# Mutating a helical minibinder against the ribonuclease VapC

A helix-borne tryptophan, with two arginines close by on the same helix, marks the site addressed here on the bacterial ribonuclease VapC. Around it lie a second tryptophan, several other nonpolar side chains and loops bearing more arginines. The binder is a helical miniprotein of 78 residues. All structures and outcomes described come from a predictive model, and real binding may differ.

Target sequence: MSRLLVDTGPLVAWLDRRDQDHARVTAFLTEFRGRLSTTWPVLTEVCHLIPSHLVPRFLRWAAVAVEVHDLPATALADIAARIEKYHDLPMDLADASLVWLADRTGATDILTLDKRDFGVYRLSGGQRFHNVLASA

Starting binder sequence: LSPPVRRLKKFTQKVIKQVKKALKKYPNDKRLQDMLADLEEALRIILRLEREGRDLNHQKFAFYLDMVKEDEKIVKKY

Backbone model:
Amino acid sequence: MSRLLVDTGPLVAWLDRRDQDHARVTAFLTEFRGRLSTTWPVLTEVCHLIPSHLVPRFLRWAAVAVEVHDLPATALADIAARIEKYHDLPMDLADASLVWLADRTGATDILTLDKRDFGVYRLSGGQRFHNVLASA
Amino acid sequence: LSPPVRRLKKFTQKVIKQVKKALKKYPNDKRLQDMLADLEEALRIILRLEREGRDLNHQKFAFYLDMVKEDEKIVKKY
């Protein structure tokens, strides 16, 4: 079973039929058979960006369909350092949490609509993210 | 389609009929309009997969099942 990291953008697009990327993300998720993984900062950002009446539905879905990872307090120094490293290409907390999760799990496949930023970020060992939407 | 997805297809069709009936009484209700659009998108995807001899993955199944259940509860209050 392959693990796929998922960013805020695709989840918001998937949940909004009128989003310009809705069809593309929906098509990908219809074919995908592995396990989606993400972090609480990403979920929080999704809940902030979608209509409030959809939040309970999103959370119920995530509870059964997504492996959700906490950020432990011991990770905060590493995350602060990563955000400082990318000050010229701003890395928000949600982005930084996904880089942290990639380091923790070894997962490098990511579903993101942000081609530029995740193309620049690197894991601790220098590995690159593979954006599953990039070659489409 | 697998048996659970065939049941979801039929359930979706049932709730679409209920929402269309409610829309005859309340044709400008935005919540009913959005519900119908979302339900019809789900059905269109299921029907396409059926034509292609394919099944709906568990992420989309869980999402559509929850959506149709909630929409049924809402439309019953109309």

In the starting model, binder helix 2 faces the target's Arg17, His22 and Thr30, and the following loop meets target residues 29 to 33. Binder helix 3 lies against the target's Trp14 and Trp61 and presents acidic side chains to its Arg57 and Arg60.

Every mutation is in the binder. Each trial modifies the incumbent, the best design so far, and is compared with it.

## 1. E41Q and Q59E

Combining E41Q in helix 2 with Q59E in helix 3 weakens predicted binding. Originally, Glu41 touches the target's Arg17 and hydrogen-bonds to its His22, while Gln59 bonds to the target backbone at Gly34 and rests against Leu36 and Ala65. The variant cannot be placed on the target with confidence, so its contacts are unknown. Removing a charge near an arginine and adding one among nonpolar residues could both be costly, but the trial does not separate them.

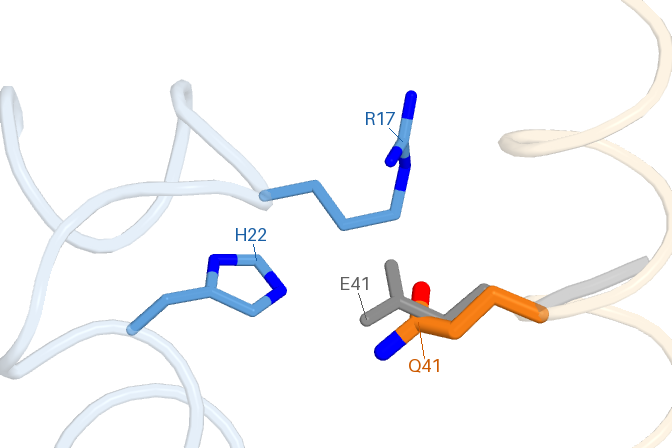
E41Q near the target's Arg17 and His22, with the variant laid onto the earlier pose; the old side chain is gray, the new one orange and target residues blue. The close-ups each come from a single predicted structure, whose polar contacts are dashed; the text follows the consensus of the predictions, so the two can differ.

## 2. Q59L

With Q59L in helix 3, predicted binding is much stronger. Leucine gives up the hydrogen bond to the target's Gly34 but keeps the contacts with Leu36 and Ala65 and the backbone hydrogen bond to Trp61, and it adds packing against Phe32. These surroundings are largely nonpolar, so burying a hydrocarbon side chain is probably worth more than the lost bond. The variant becomes the incumbent.

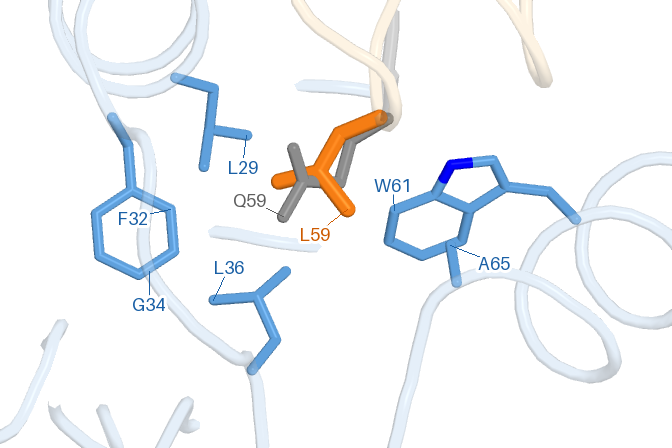
Q59L among the target's Leu29, Phe32, Gly34, Leu36, Trp61 and Ala65.

## 3. A37V and E70A

A37V in helix 2 and E70A in helix 3 are together predicted to be strongly deleterious. Valine sits against the target's Arg17, as alanine does. At position 70, however, salt bridges to the target's Arg57 and Arg60 give way to a glancing contact with Arg57. The lost charge pairs are the likelier cause, although E70A is not tested alone. Neither mutation is kept.

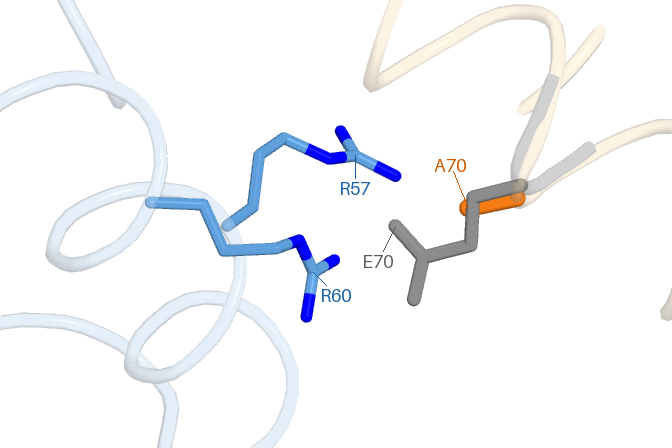
E70A beside the target's Arg57 and Arg60.

## 4. L47E

L47E, in helix 2, is predicted to be neutral. Neither leucine nor glutamate makes a consistent contact with the target, which probably explains why so large a change in chemistry matters so little. Leu47 stays.

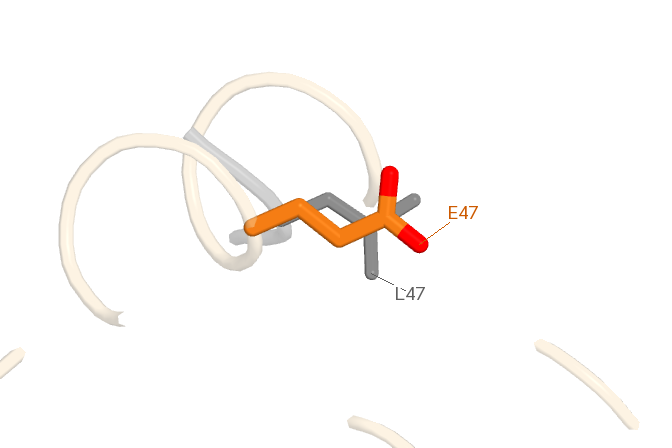
L47E, with no target residue near enough to be drawn.

## 5. A37L

Predicted binding is essentially unchanged by A37L in helix 2. Leucine lies against the target's Arg17 just as alanine does and finds no further partner, so Ala37 is retained. This tolerance of bulk fits the view that E70A drives the loss in trial 3, though branched valine may behave differently in a helix.

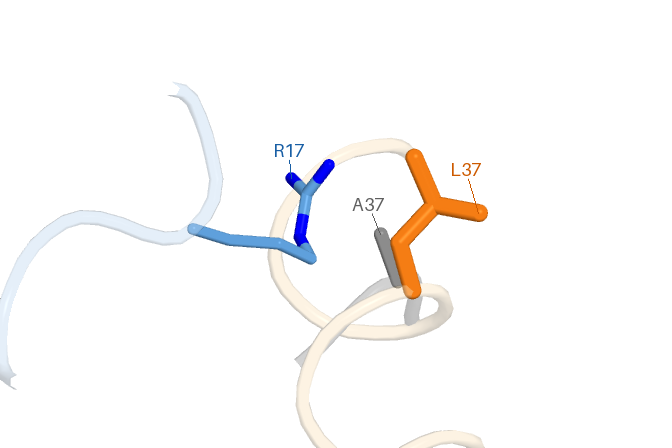
A37L next to the target's Arg17.

## 6. E41Q

On its own, E41Q makes the design less likely to bind, by the model. The helix 2 glutamine still hydrogen-bonds to the target's His22, but packs against Arg17 instead of the histidine. Elsewhere, binder Lys60 loses contact with the target's Trp14. Because the hydrogen bond survives, the cost may lie in the altered packing or in removing a negative charge near Arg17. The incumbent keeps Glu41.

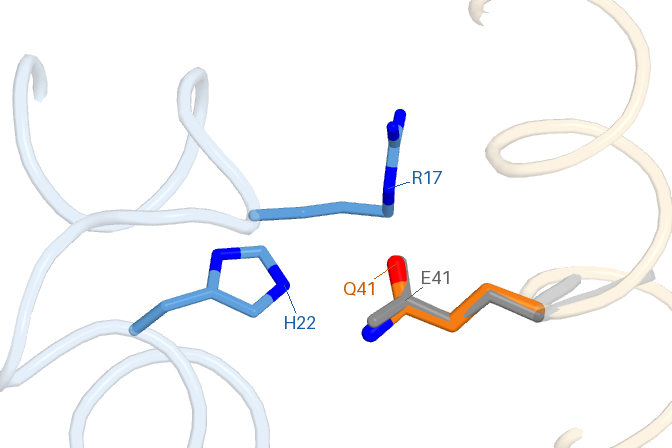
E41Q with the target's Arg17 and His22.

## 7. H58F and F63Y

The helix 3 pair H58F and F63Y is predicted to be beneficial. His58 has no regular partner, whereas phenylalanine reaches the target's Val64. Tyr63 occupies the same surroundings as Phe63, against the target's Trp14, Leu15, Arg57 and Trp61. The added nonpolar contact is a plausible source of the gain, but the two effects cannot be told apart here. Both mutations are carried forward.

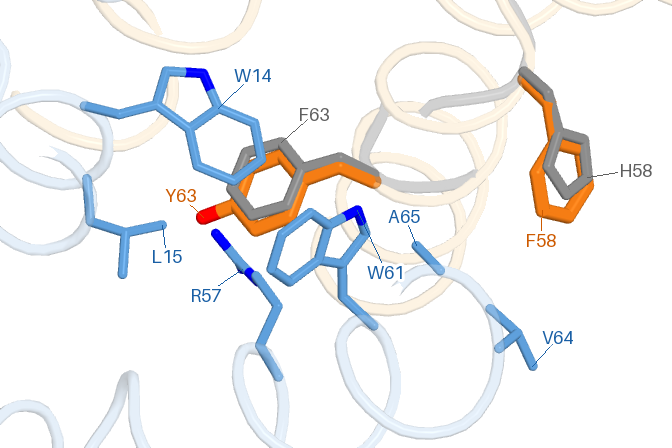
F63Y and H58F with the target's Trp14, Leu15, Arg57, Trp61, Val64 and Ala65.

## 8. L59V

L59V leaves the design about as likely to bind, by the model. The shorter helix 3 side chain no longer reaches the target's Leu29, but retains Phe32, Leu36 and Trp61, along with the backbone hydrogen bond. Binder Phe58 gains contact with the target's Ala65. Nonpolar character appears to matter more than exact size in this pocket. Leu59 remains.

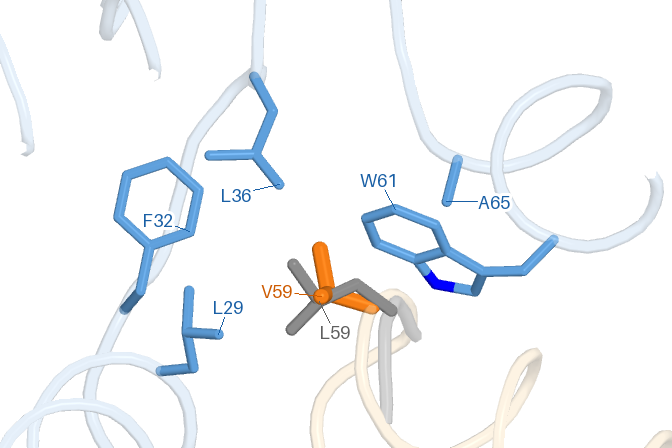
L59V among the target's Leu29, Phe32, Leu36, Trp61 and Ala65.

## 9. E41D and D71A

Predicted binding is far weaker with E41D in helix 2 and D71A in helix 3. Asp41 loses the target's His22 and forms a salt bridge with its Arg17 instead. Ala71 gives up the salt bridge to the target's Arg57, and a new hydrogen bond from binder Tyr63 to that arginine evidently does not compensate. Either mutation could be responsible, and both are discarded. If position 41 contributes, charge alone is not enough there, and glutamate's reach matters too.

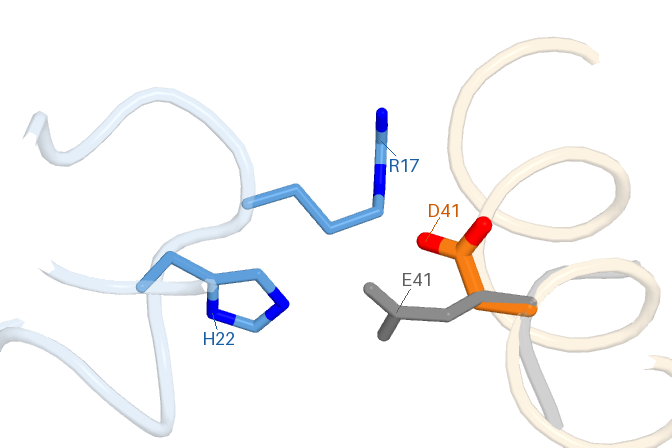
E41D near the target's Arg17 and His22.

## 10. K60L

K60L, in helix 3, makes the design much more likely to bind, by the model. Lysine and leucine both lie against the target's Trp14, Leu29 and Thr30, so no new partner accounts for the gain. Leucine probably covers this mostly nonpolar patch without the cost of partly burying a charge, and it removes a positive group facing an arginine-rich site. This variant is the new incumbent.

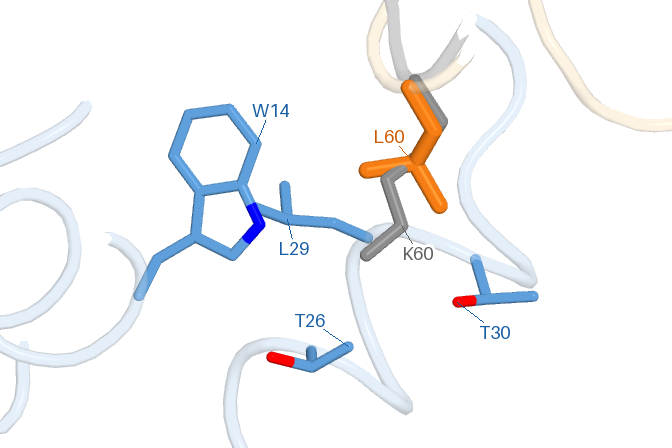
K60L with the target's Trp14, Thr26, Leu29 and Thr30.

## 11. D34Q

The predicted effect of D34Q in helix 2 is negligible. Asp34 forms salt bridges with the target's Arg17 and Arg18, whereas glutamine only grazes Arg17. These loop arginines may be solvated enough for the pairing to add little, and binder Asp38 still offers a nearby negative charge. The mutation is not adopted.

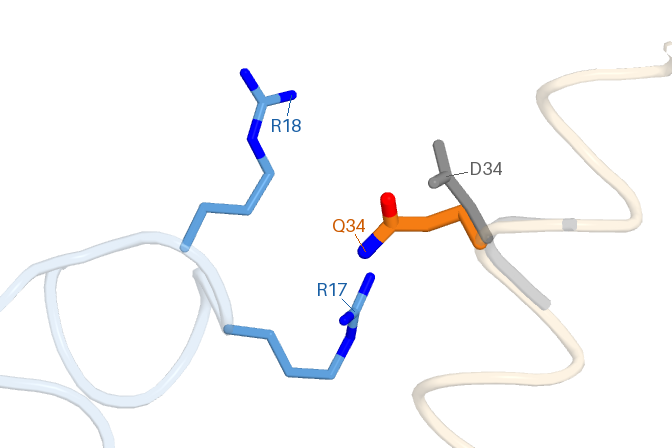
D34Q beside the target's Arg17 and Arg18.

## 12. Y63F

The reversion Y63F, in helix 3, is predicted to be neutral. Both rings pack against the target's Trp14, Leu15, Arg57 and Trp61, so the hydroxyl appears dispensable in the present design. This hints that H58F supplies the gain in trial 7, although position 60 has since changed. Tyr63 is retained.

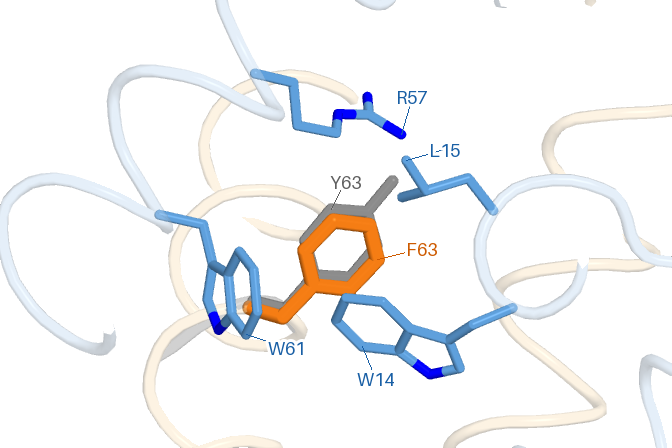
Y63F among the target's Trp14, Leu15, Arg57 and Trp61.

## 13. F58M

F58M in helix 3 makes little difference to predicted binding. Phenylalanine touches the target's Val64 and Ala65, while methionine holds no lasting contact. That packing therefore seems unnecessary in this background. With neither Phe58 nor Tyr63 individually required, the contacts leave the gain in trial 7 unexplained. The incumbent stands.

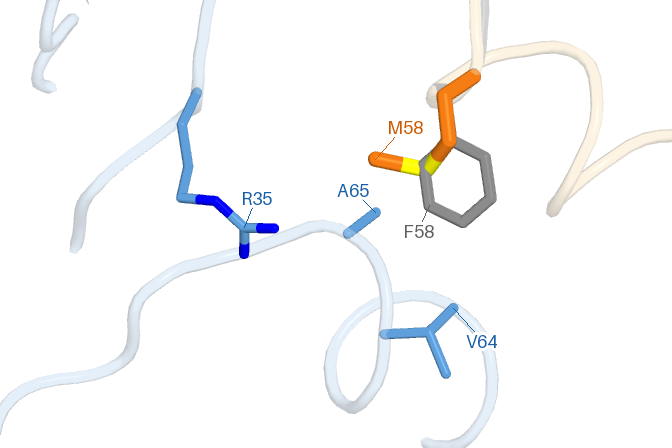
F58M near the target's Arg35, Val64 and Ala65.

## 14. D66E

With D66E in helix 3, predicted binding holds steady. The longer side chain preserves the salt bridge to the target's Arg60 and also packs against it. Nearby, binder Tyr63 gains a hydrogen bond to the target's Arg57, and binder Glu70 packs against the same arginine. Either acid apparently serves, and the added contacts bring no clear advantage. Asp66 stays.

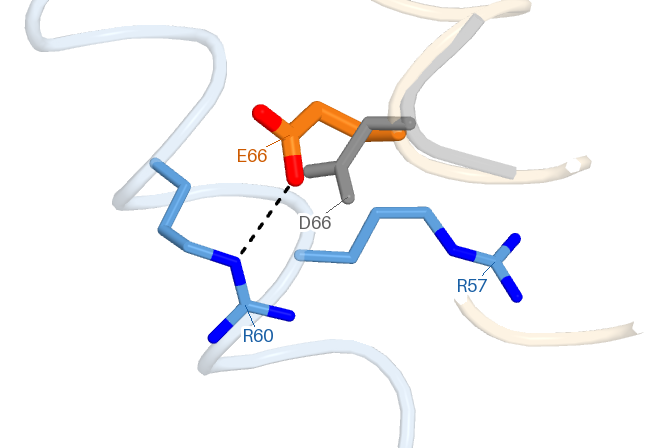
D66E with the target's Arg57 and Arg60.

## 15. A62K

By the model, A62K in helix 3 leaves the likelihood of binding about level. Lysine turns alanine's marginal contact with the target's Trp61 and Val64 into real packing. Binder Leu59 gains packing on Trp61, and binder Tyr63 and Glu70 gain contacts with Arg57, but binder Asp66 loses its salt bridge to the target's Arg60. The gains and the loss may cancel. Ala62 is kept.

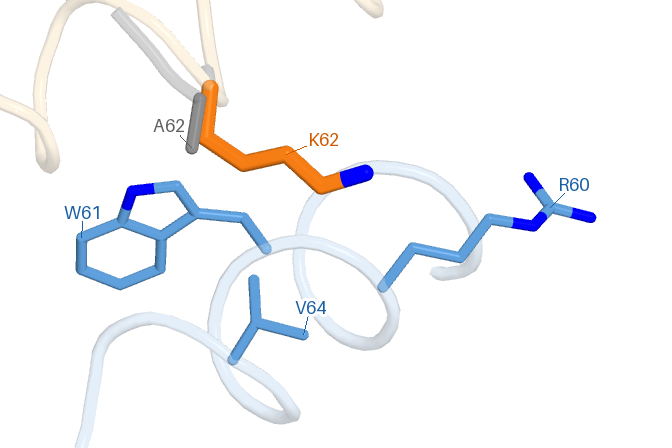
A62K beside the target's Arg60, Trp61 and Val64.

## 16. F58N and L60M

Together, F58N and L60M in helix 3 are predicted to be neutral. Asn58 loses the target's Val64 and Ala65, while Met60 keeps Trp14 and Leu29 but not Thr30. Binder Leu59 shifts contact from the target's Ala65 to its Leu29. Unless opposing effects cancel, position 58 is permissive and position 60 accepts another uncharged, nonpolar side chain. The incumbent is unchanged.

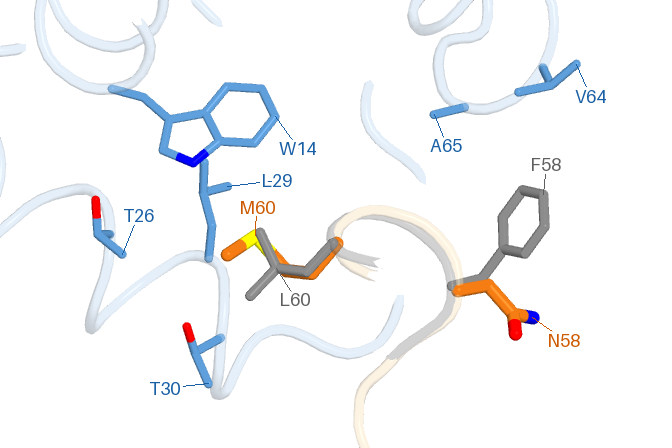
L60M and F58N with the target's Trp14, Thr26, Leu29, Thr30, Val64 and Ala65.

## 17. D38N and M67Q

Predicted binding is much the same with D38N in helix 2 and M67Q in helix 3. Asn38 replaces a salt bridge to the target's Arg17 with a hydrogen bond, and Gln67 lies along the target's Arg57 as methionine does. Each keeps a similar shape and the same partner, which may explain the tolerance. Neither is carried forward.

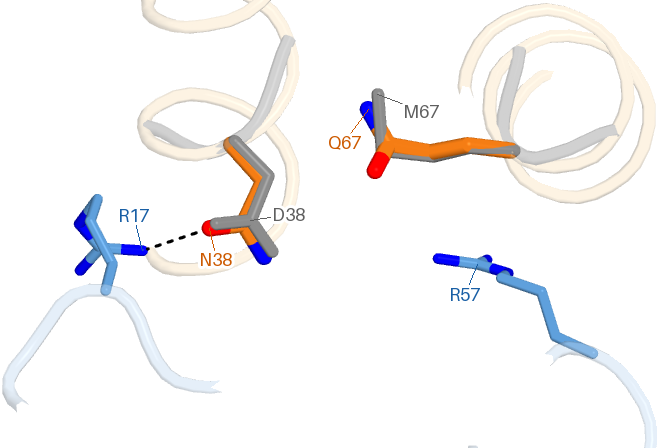
D38N and M67Q with the target's Arg17 and Arg57.

## 18. R54K

R54K, in the loop between helices 2 and 3, has no appreciable effect on predicted binding. Lysine maintains the salt bridge to the target's Glu31 and avoids arginine's close approach to the like-charged target Arg33. However, binder Glu52 now sits near Glu31, so one repulsion may simply replace another. Arg54 remains.

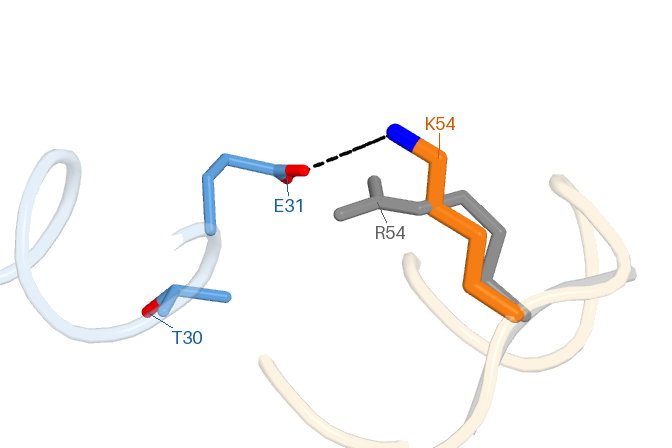
R54K near the target's Thr30 and Glu31.

## 19. R54Q

R54Q, at the same loop position, is predicted to be neutral. Glutamine only brushes the target's Glu31, losing both the salt bridge and the repulsion from Arg33. Since arginine, lysine and glutamine fare alike, this charge pair probably contributes little overall. The mutation is not kept.

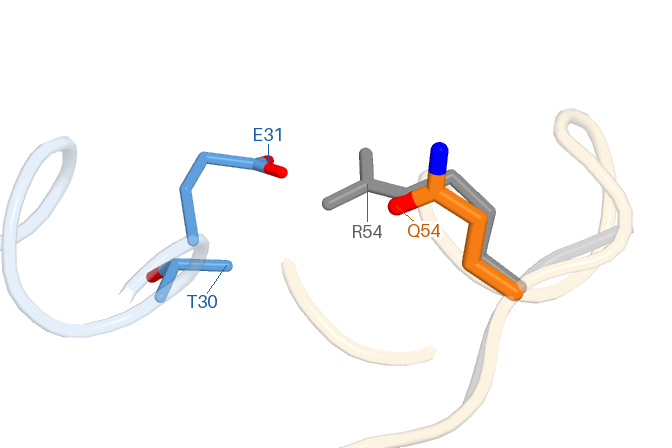
R54Q near the target's Thr30 and Glu31.

## Final design and what the target favors

The best design is the incumbent from trial 10, carrying H58F, Q59L, K60L and F63Y. Its interface is modelled with confidence, and its predicted binding is far stronger than that of the starting design.

Final binder sequence: LSPPVRRLKKFTQKVIKQVKKALKKYPNDKRLQDMLADLEEALRIILRLEREGRDLNFLLFAYYLDMVKEDEKIVKKY

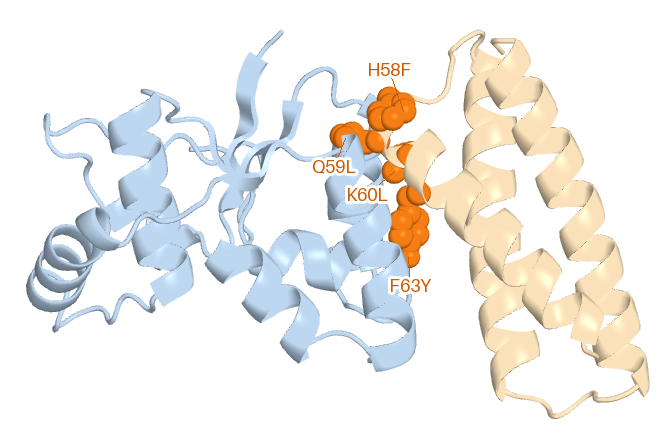
The final complex, with the target in pale blue, the binder in pale orange and the side chains that differ from the start as orange spheres.

The predictions favor a nonpolar core on binder helix 3. Position 59 takes leucine or valine against the target's Phe32, Leu36 and Trp61. Position 60 takes leucine, and apparently methionine, against the target's Trp14 and Leu29. Phenylalanine and tyrosine serve equally at position 63, between the two target tryptophans, although no nonaromatic residue is tested there.

Around this core, the predictions favor keeping binder Glu41 at the target's His22, and acids at binder positions 70 and 71 facing the target's Arg57 and Arg60. The case for those two acids rests on double mutants. Position 66 accepts either aspartate or glutamate. Binder Asn57, which hydrogen-bonds to the target backbone at Leu29, Thr30 and Phe32, is never mutated, so its importance is untested.

Binder positions 34, 37, 38, 47, 54, 58, 62 and 67 show some latitude, and a modelled salt bridge is not by itself a sign of importance. The choices to avoid, by the model, are glutamine at 59 and lysine at 60, where nonpolar side chains do much better, replacement of Glu41, and probably loss of the negative charges at 70 and 71.